The target is a DUF4325 domain-containing protein from Methanosarcina.

Target sequence: MGILTEERVKINVFETVGENCCVAACDGQKVYDIITAALCEDKKIEVSFADVNELTPAFLNSAIGQLYGCFPAEQIESSLLFTDISEEDEIILKRVIERAKTYFEHAYLCRKALKDVLGGEEDA

Starting minibinder: SDPFIKEKDRKFHDLIKNRKNSEDALNRGKDIVKEIAKYEGKSEEKGEKVFELMKELAGISPDSSVDKVVDFLIDIQFVLLFYGFN

Here is the predicted structure of the unmutated complex.
Amino acid sequence: MGILTEERVKINVFETVGENCCVAACDGQKVYDIITAALCEDKKIEVSFADVNELTPAFLNSAIGQLYGCFPAEQIESSLLFTDISEEDEIILKRVIERAKTYFEHAYLCRKALKDVLGGEEDA
Amino acid sequence: SDPFIKEKDRKFHDLIKNRKNSEDALNRGKDIVKEIAKYEGKSEEKGEKVFELMKELAGISPDSSVDKVVDFLIDIQFVLLFYGFN
């Protein structure tokens, strides 16, 4: 039975969000919370977009992009499998991931500039 | 979820999908960021400052390729998520 008997978390995005329009960052946070719990337990995760009619960068930034600030990219990419995603949405997802990696790799430059405008967090 | 923010996130995605030209996308994207900033209790001016700062850091102009503008619009939404106006 090998790897096929390993504990695996399947996330149905439609069921998690409660609707077929995955638009808002706050709904993406629901998916993020489940993924982070599984990654902390070193589990494999399948994220299924079955029956999802709309995906936005705001949702995907929250659900997936945030992971790159908390976990090594190697762990995320070896542990997560995306299924039932359209070609158009997969292009958007790949772009979201690339932008998130860039943000976290260059965080000091962006964070410094944003502090001047947004009054970012300064807890020392 | 908040219907106002949901509508703005959908409009932002529409800009990304309907990549007609960079100048139009940048102008409409800026307006959306300003509306969100006002709604979240900041100001349109602060929203505009964030947009213009990010545009300057990314080297984005009306002459930039649509692909560069799309990446920039995704970056703005990511910034709003982490440094939200609330």

Every structure and binding outcome here is predicted by computer, not measured.

Problem. A mutant binder carries K6A, L53F and D71Q. Lys6 (helix 1) forms a salt bridge with the target's Glu19, Leu53 (helix 3) rests on its Ala113 and Val117, and Asp71 (helix 4) pairs with its Arg95. Is the mutant predicted to bind worse than the starting design?

Solution. Yes, far worse. No reliable pose emerges. Lost charge pairs or the bulkier ring could be responsible.

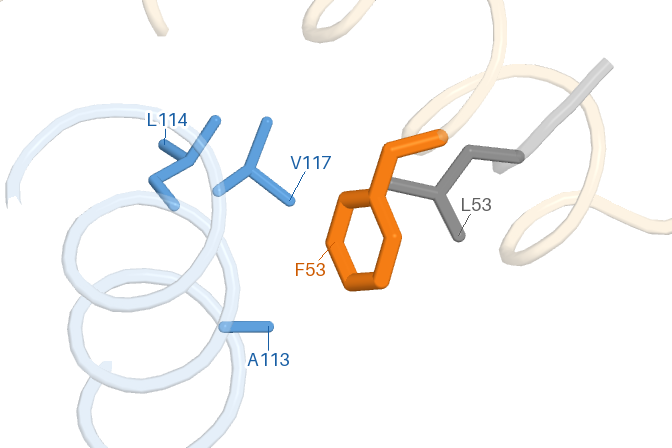
L53F near the target's Ala113, Leu114 and Val117, with the old side chain gray, the new one orange and target residues blue. In every panel, a dashed line is a polar contact in that particular model; the text follows the consensus of the predictions, so the two can differ.

Problem. In helix 4, Val70 touches the target's Arg95, while Phe78 nestles among its Asn61, Gly65, Ala100, Tyr103 and Phe104. Do V70L and F78I sacrifice predicted binding strength?

Solution. Yes, a great deal, and the binder's placement becomes uncertain. Isoleucine branches near the backbone and may suit this pocket poorly, though V70L could contribute.

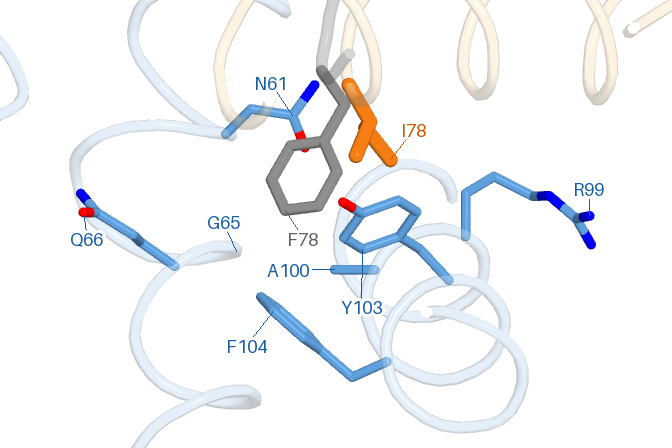
F78I beside the target's Asn61, Ala100, Tyr103 and Phe104.

Problem. The binder's loop residue Arg19 lies near the target's like-charged Arg95. Leu53 meets the target's Ala113 and Val117, and Val79 (helix 4) its Leu114. What affinity change is expected from R19W, L53Y and V79F?

Solution. A large decrease. Trp19 finds no lasting partner. Tyr53 and Phe79 both touch the target's Leu114, while the binder's Tyr83 loses Leu114 and Leu118, suggesting crowding.

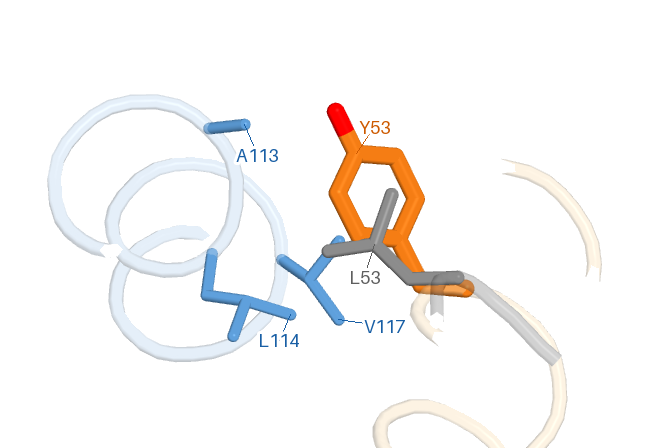
L53Y against the target's Ala113, Leu114 and Val117.

Problem. Lys46 (helix 3) leans on the target's Leu118, Leu53 on its Ala113 and Val117, and Phe78 on the pocket by Tyr103. Up, down or flat: predicted binding after K46P, L53D and F78D?

Solution. Far down, without a dependable pose. Proline can break a helix, and burying aspartates against nonpolar surfaces is probably costly.

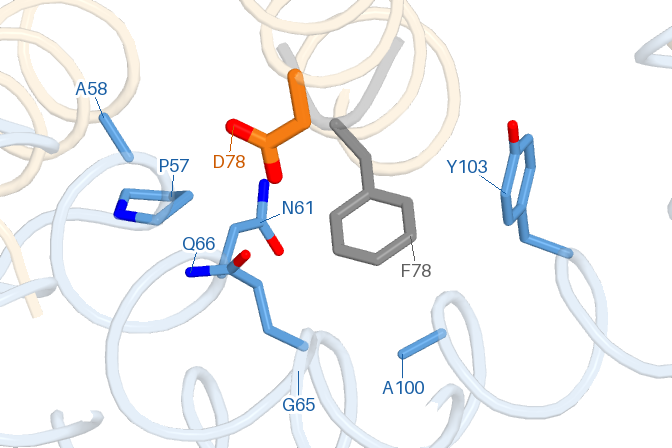
F78D, overlaid on the earlier design's pose, near the target's Asn61, Ala100 and Tyr103.

Problem. In helix 1, Arg10 pairs with the target's Glu54 and Ile16 touches its Pro57. Tyr83 (helix 4) covers its Leu114 and Leu118. Tell me whether R10T, I16L and Y83N affect predicted binding.

Solution. They seem to: it weakens. Thr10 and Leu16 hold no stable contacts, and Asn83 only grazes the target's Tyr103. The binder shifts and its Lys6 salt bridge breaks, so helix 1 may have lost its anchoring.

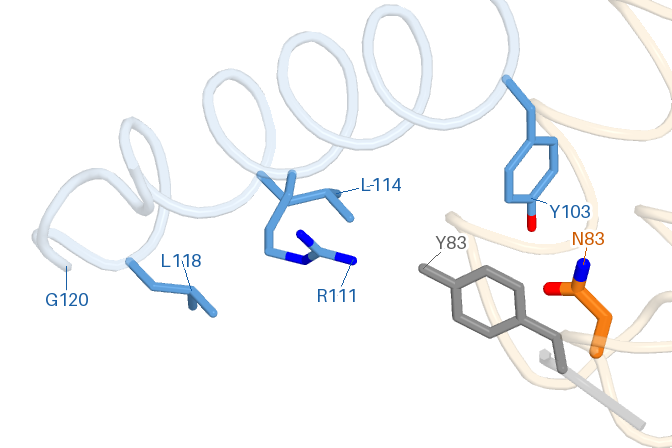
Y83N near the target's Tyr103, Leu114 and Leu118.

Problem. Asp75 (helix 4) forms a salt bridge with the target's Arg99. Does D75Q reduce predicted affinity?

Solution. Yes, sharply, leaving no trustworthy pose. This lone substitution suggests the charge pair matters, since neutral glutamine cannot reproduce it.

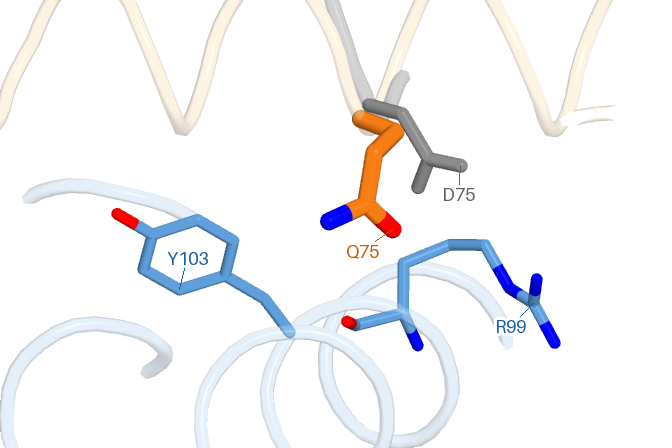
D75Q beside the target's Arg99 and Tyr103.

Problem. In helix 1, His13 contacts the target's Thr56, Pro57 and Ile92, and Lys17 brushes its Glu88. Ile74 (helix 4) sits against its Pro57, Val96 and Arg99. Is a mutant with H13L, K17Y and I74S predicted to bind worse than the best design so far?

Solution. Yes, much worse, and its pose is unresolved. Small, polar serine may leave a nonpolar hollow unfilled, but the substitutions cannot be separated.

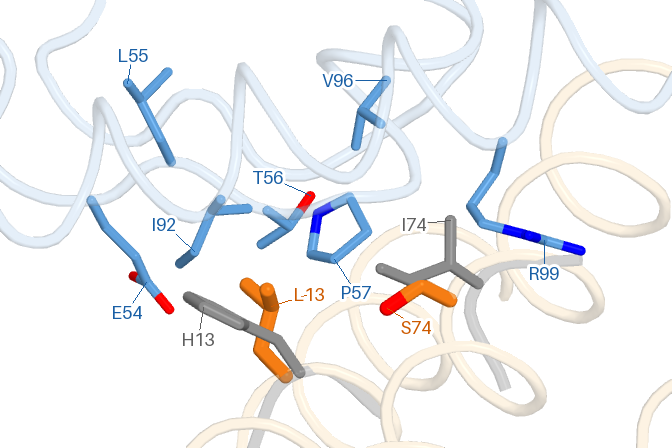
H13L and I74S, overlaid on the earlier design's pose, around the target's Thr56, Pro57 and Val96.

Problem. His13 and Ile74 both touch the target's Pro57, and Val79 touches its Leu114. Do H13Y, I74L and V79N sacrifice predicted binding strength?

Solution. Yes, heavily, with no convincing pose. Leucine keeps position 74 hydrophobic, so shape may matter there, unless the larger Tyr13 or polar Asn79 is responsible.

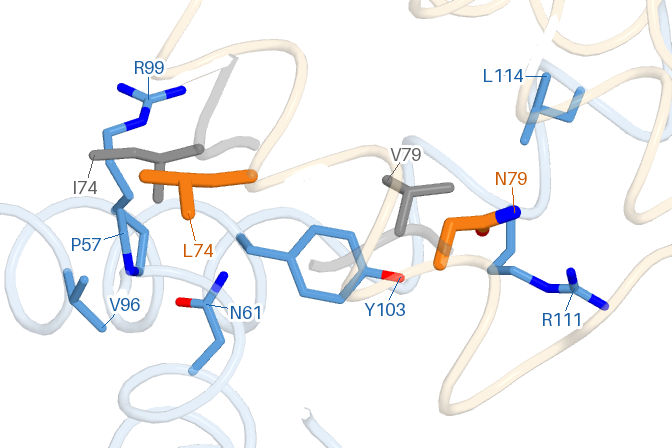
I74L and V79N near the target's Pro57, Val96 and Leu114.

Problem. Val70 lies against the target's Arg95. What affinity change is expected from V70I?

Solution. None to speak of, so valine stays. Ile70 keeps that contact, and the binder's Met54 gains one with the target's Cys110. The extra carbon apparently offers little.

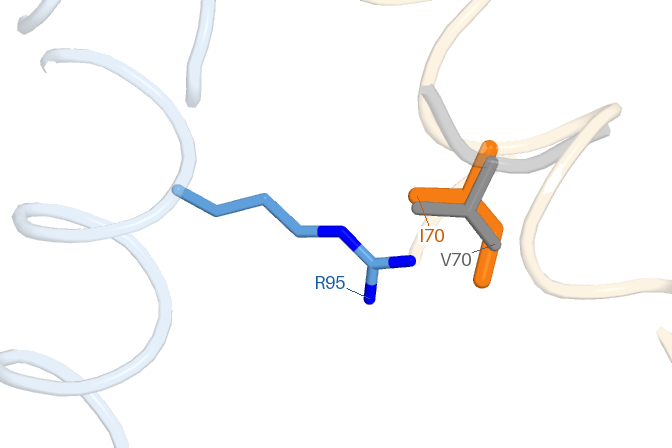
V70I beside the target's Arg95.

Problem. The N-terminal Ser1 skims the target's Ala24, Cys26 and Asp27. Ile74 meets its Pro57, Val96 and Arg99, and Tyr83 its Leu114 and Leu118. Up, down or flat: predicted binding after S1K, I74Q and Y83S?

Solution. Steeply down, and no pose is credible. Every mutant replacing Ile74 has fared badly, which implicates that position without isolating it.

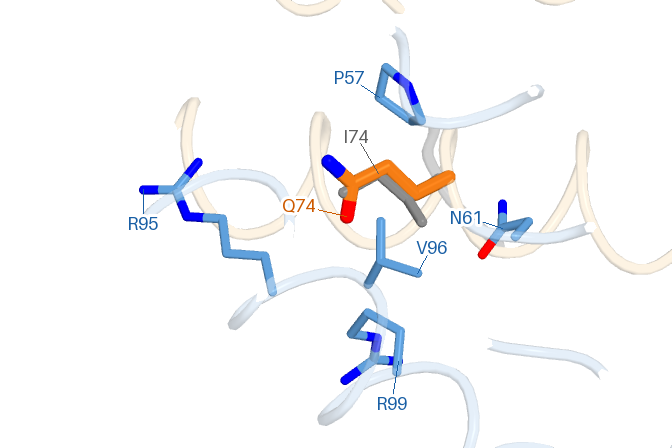
I74Q among the target's Pro57, Val96 and Arg99.

Problem. Phe82 (helix 4) contacts the target's Gln66, Tyr103 and Phe104. Tell me whether F82L affects predicted binding.

Solution. It seems to: binding improves, and F82L is carried forward. Of those partners, Leu82 keeps only Tyr103. Fewer contacts do not explain a gain, though a smaller side chain may seat more easily.

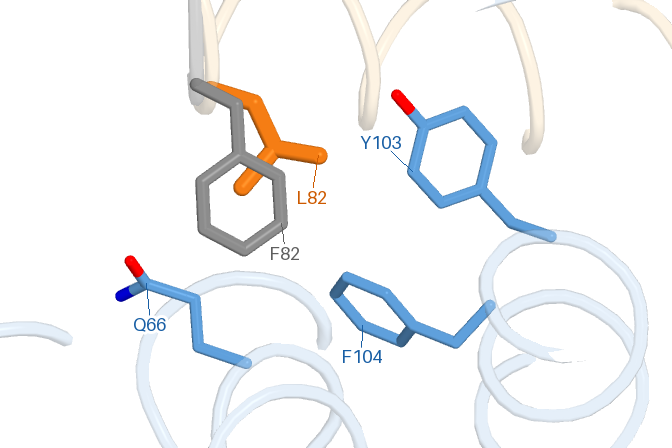
F82L near the target's Gln66, Tyr103 and Phe104.

Problem. In helix 4, Asp67 forms a salt bridge and backbone hydrogen bond with the target's Arg95, while Phe78 fills the pocket by its Ala100. Do D67E and F78Y reduce predicted affinity relative to the F82L design?

Solution. Yes, they reduce it. Glu67 preserves both interactions. Tyr78 gains a hydrogen bond to the backbone of the target's Gly65 but loses Ala100, so its hydroxyl may displace the ring.

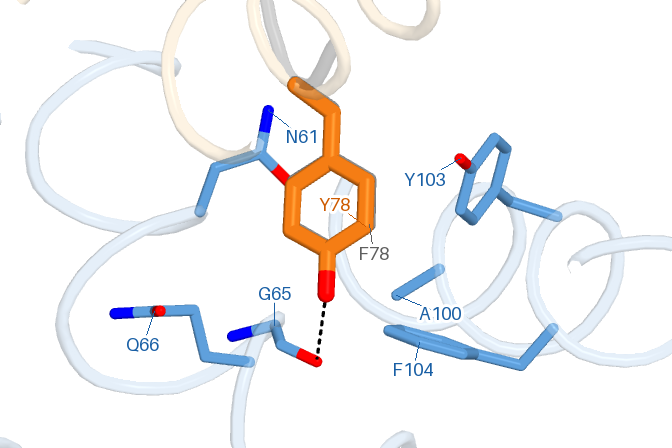
F78Y among the target's Gly65, Ala100 and Tyr103.

Problem. The loop residue Lys42 grazes the target's Leu118 and Glu122. Phe78 occupies the pocket by its Ala100, and Tyr83 covers its Leu114 and Leu118. Is a mutant with K42R, F78L and Y83N predicted to bind worse than the best design so far?

Solution. No, better, and all three are kept. Arg42 remains peripheral, and Asn83 retains the target's Leu118. Leu78 holds its Asn61, Ala100, Tyr103 and Phe104, while the binder's Asp75 newly packs against Arg99 and Val79 against Tyr103. Leucine, smaller than phenylalanine and branched farther out than isoleucine, may let helix 4 settle, though credit cannot be assigned.

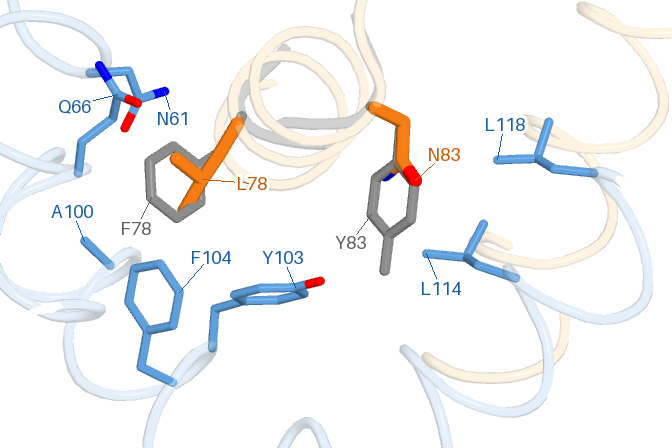
F78L and Y83N near the target's Ala100, Tyr103 and Leu118.

Problem. Val70 touches the target's Arg95, and the loop residue Phe85 its Leu118. Do V70T and F85Y sacrifice predicted binding strength?

Solution. No, strength is about preserved, and neither is adopted. Both keep their partners, suggesting room for a hydroxyl at each site.

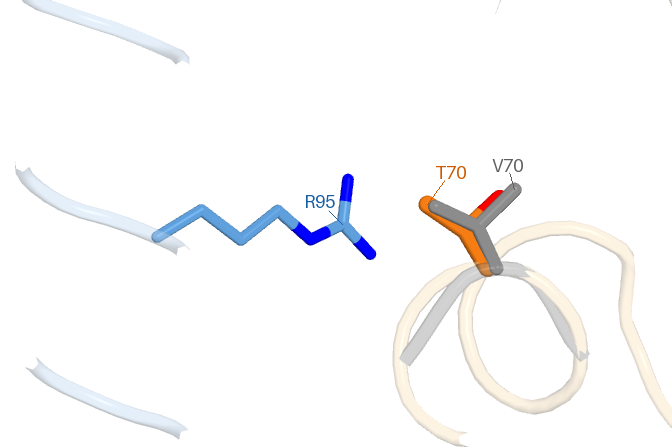
V70T beside the target's Arg95.

Problem. Along helix 3, Val50 meets the target's Leu114 and Leu118, Leu53 its Ala113, Leu114 and Val117, and Leu57 its Cys110. What affinity change is expected from V50I, L53V and L57F?

Solution. An increase, so all three stay. Ile50 keeps its partners, Val53 gives up the target's Val117 to the binder's Lys49, and Phe57 additionally reaches the target's Leu109. Moving bulk from position 53 to 57 may match this nonpolar surface better.

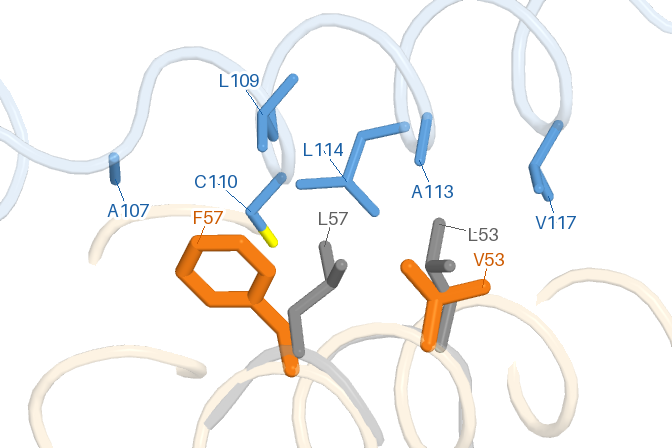
L53V and L57F along the target's Leu109, Cys110, Ala113 and Leu114.

Problem. Asp9 (helix 1) touches the target's Val23 and Ala58 and hydrogen-bonds to its Ala25 backbone. Val70 rests on its Arg95. Up, down or flat: predicted binding after D9N and V70A?

Solution. Up, and both are retained. Asn9 keeps the target's Ala58 and hydrogen-bonds to its Val23 backbone instead. Ala70 makes no persistent contact, the binder's Asp67 releases the target's Arg95, and Leu78 regains its Phe104. A neutral amide may suit that backbone better, but V70A could matter too.

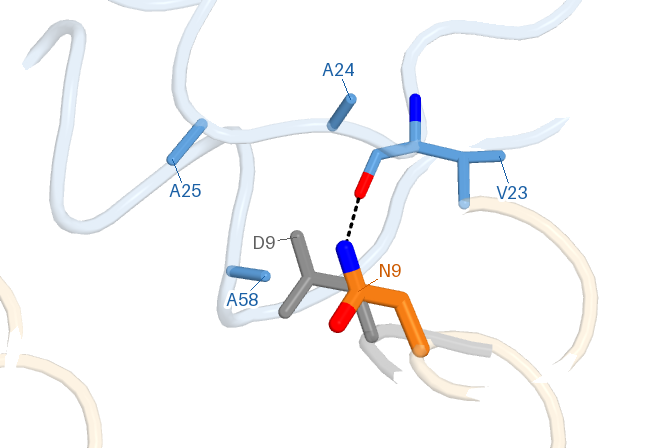
D9N beside the target's Val23, Ala25 and Ala58.

Problem. In helix 4, Asp71 pairs with the target's Arg95 and touches its Arg99, while Gln77 contacts its Ala58. Do D71Q and Q77Y reduce predicted affinity?

Solution. Yes, they reduce it. Gln71 keeps Arg99 but loses the salt bridge, and Tyr77 stays on Ala58. The binder's Asp67 recovers Arg95 and Lys17 pairs with the target's Glu88, but Leu78 loses Phe104. The new charge pairs apparently do not compensate.

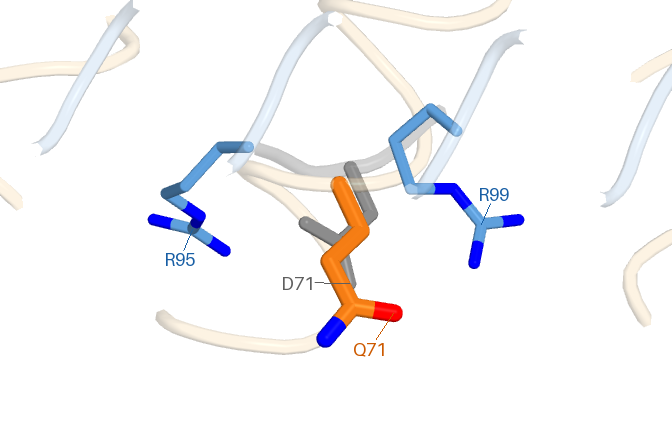
D71Q beside the target's Arg95 and Arg99.

The best design overall carries D9N, K42R, V50I, L53V, L57F, V70A, F78L, F82L and Y83N. It is predicted to bind far better than the start, with a confidently modelled interface.

Final minibinder: SDPFIKEKNRKFHDLIKNRKNSEDALNRGKDIVKEIAKYEGRSEEKGEKIFEVMKEFAGISPDSSVDKVADFLIDIQLVLLLNGFN

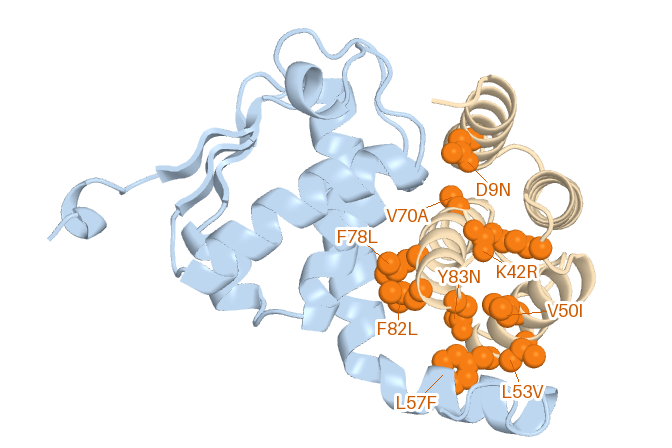
The final complex, with the target pale blue, the binder pale orange and side chains that differ from the start as orange spheres.

The predictions favor a helix 4 with Ile74 against the target's Val96, leucines at 78 and 82 against its Tyr103 and Phe104, and aspartates at 71 and 75 facing its Arg95 and Arg99. On helix 3 they favor nonpolar Ile50, compact Val53 and aromatic Phe57 along the target's Leu109 to Val117. On helix 1 they favor Lys6 and Arg10 opposite the target's Glu19 and Glu54, Asn9 by its Val23 backbone, and His13 and Ile16 on its Pro57. Position 70 tolerates several side chains.

They disfavor neutralizing Asp75. Less certainly, because these substitutions came in groups, they also disfavor neutralizing Asp71, replacing Ile74, rings or aspartate at 53, and isoleucine, tyrosine or aspartate at 78.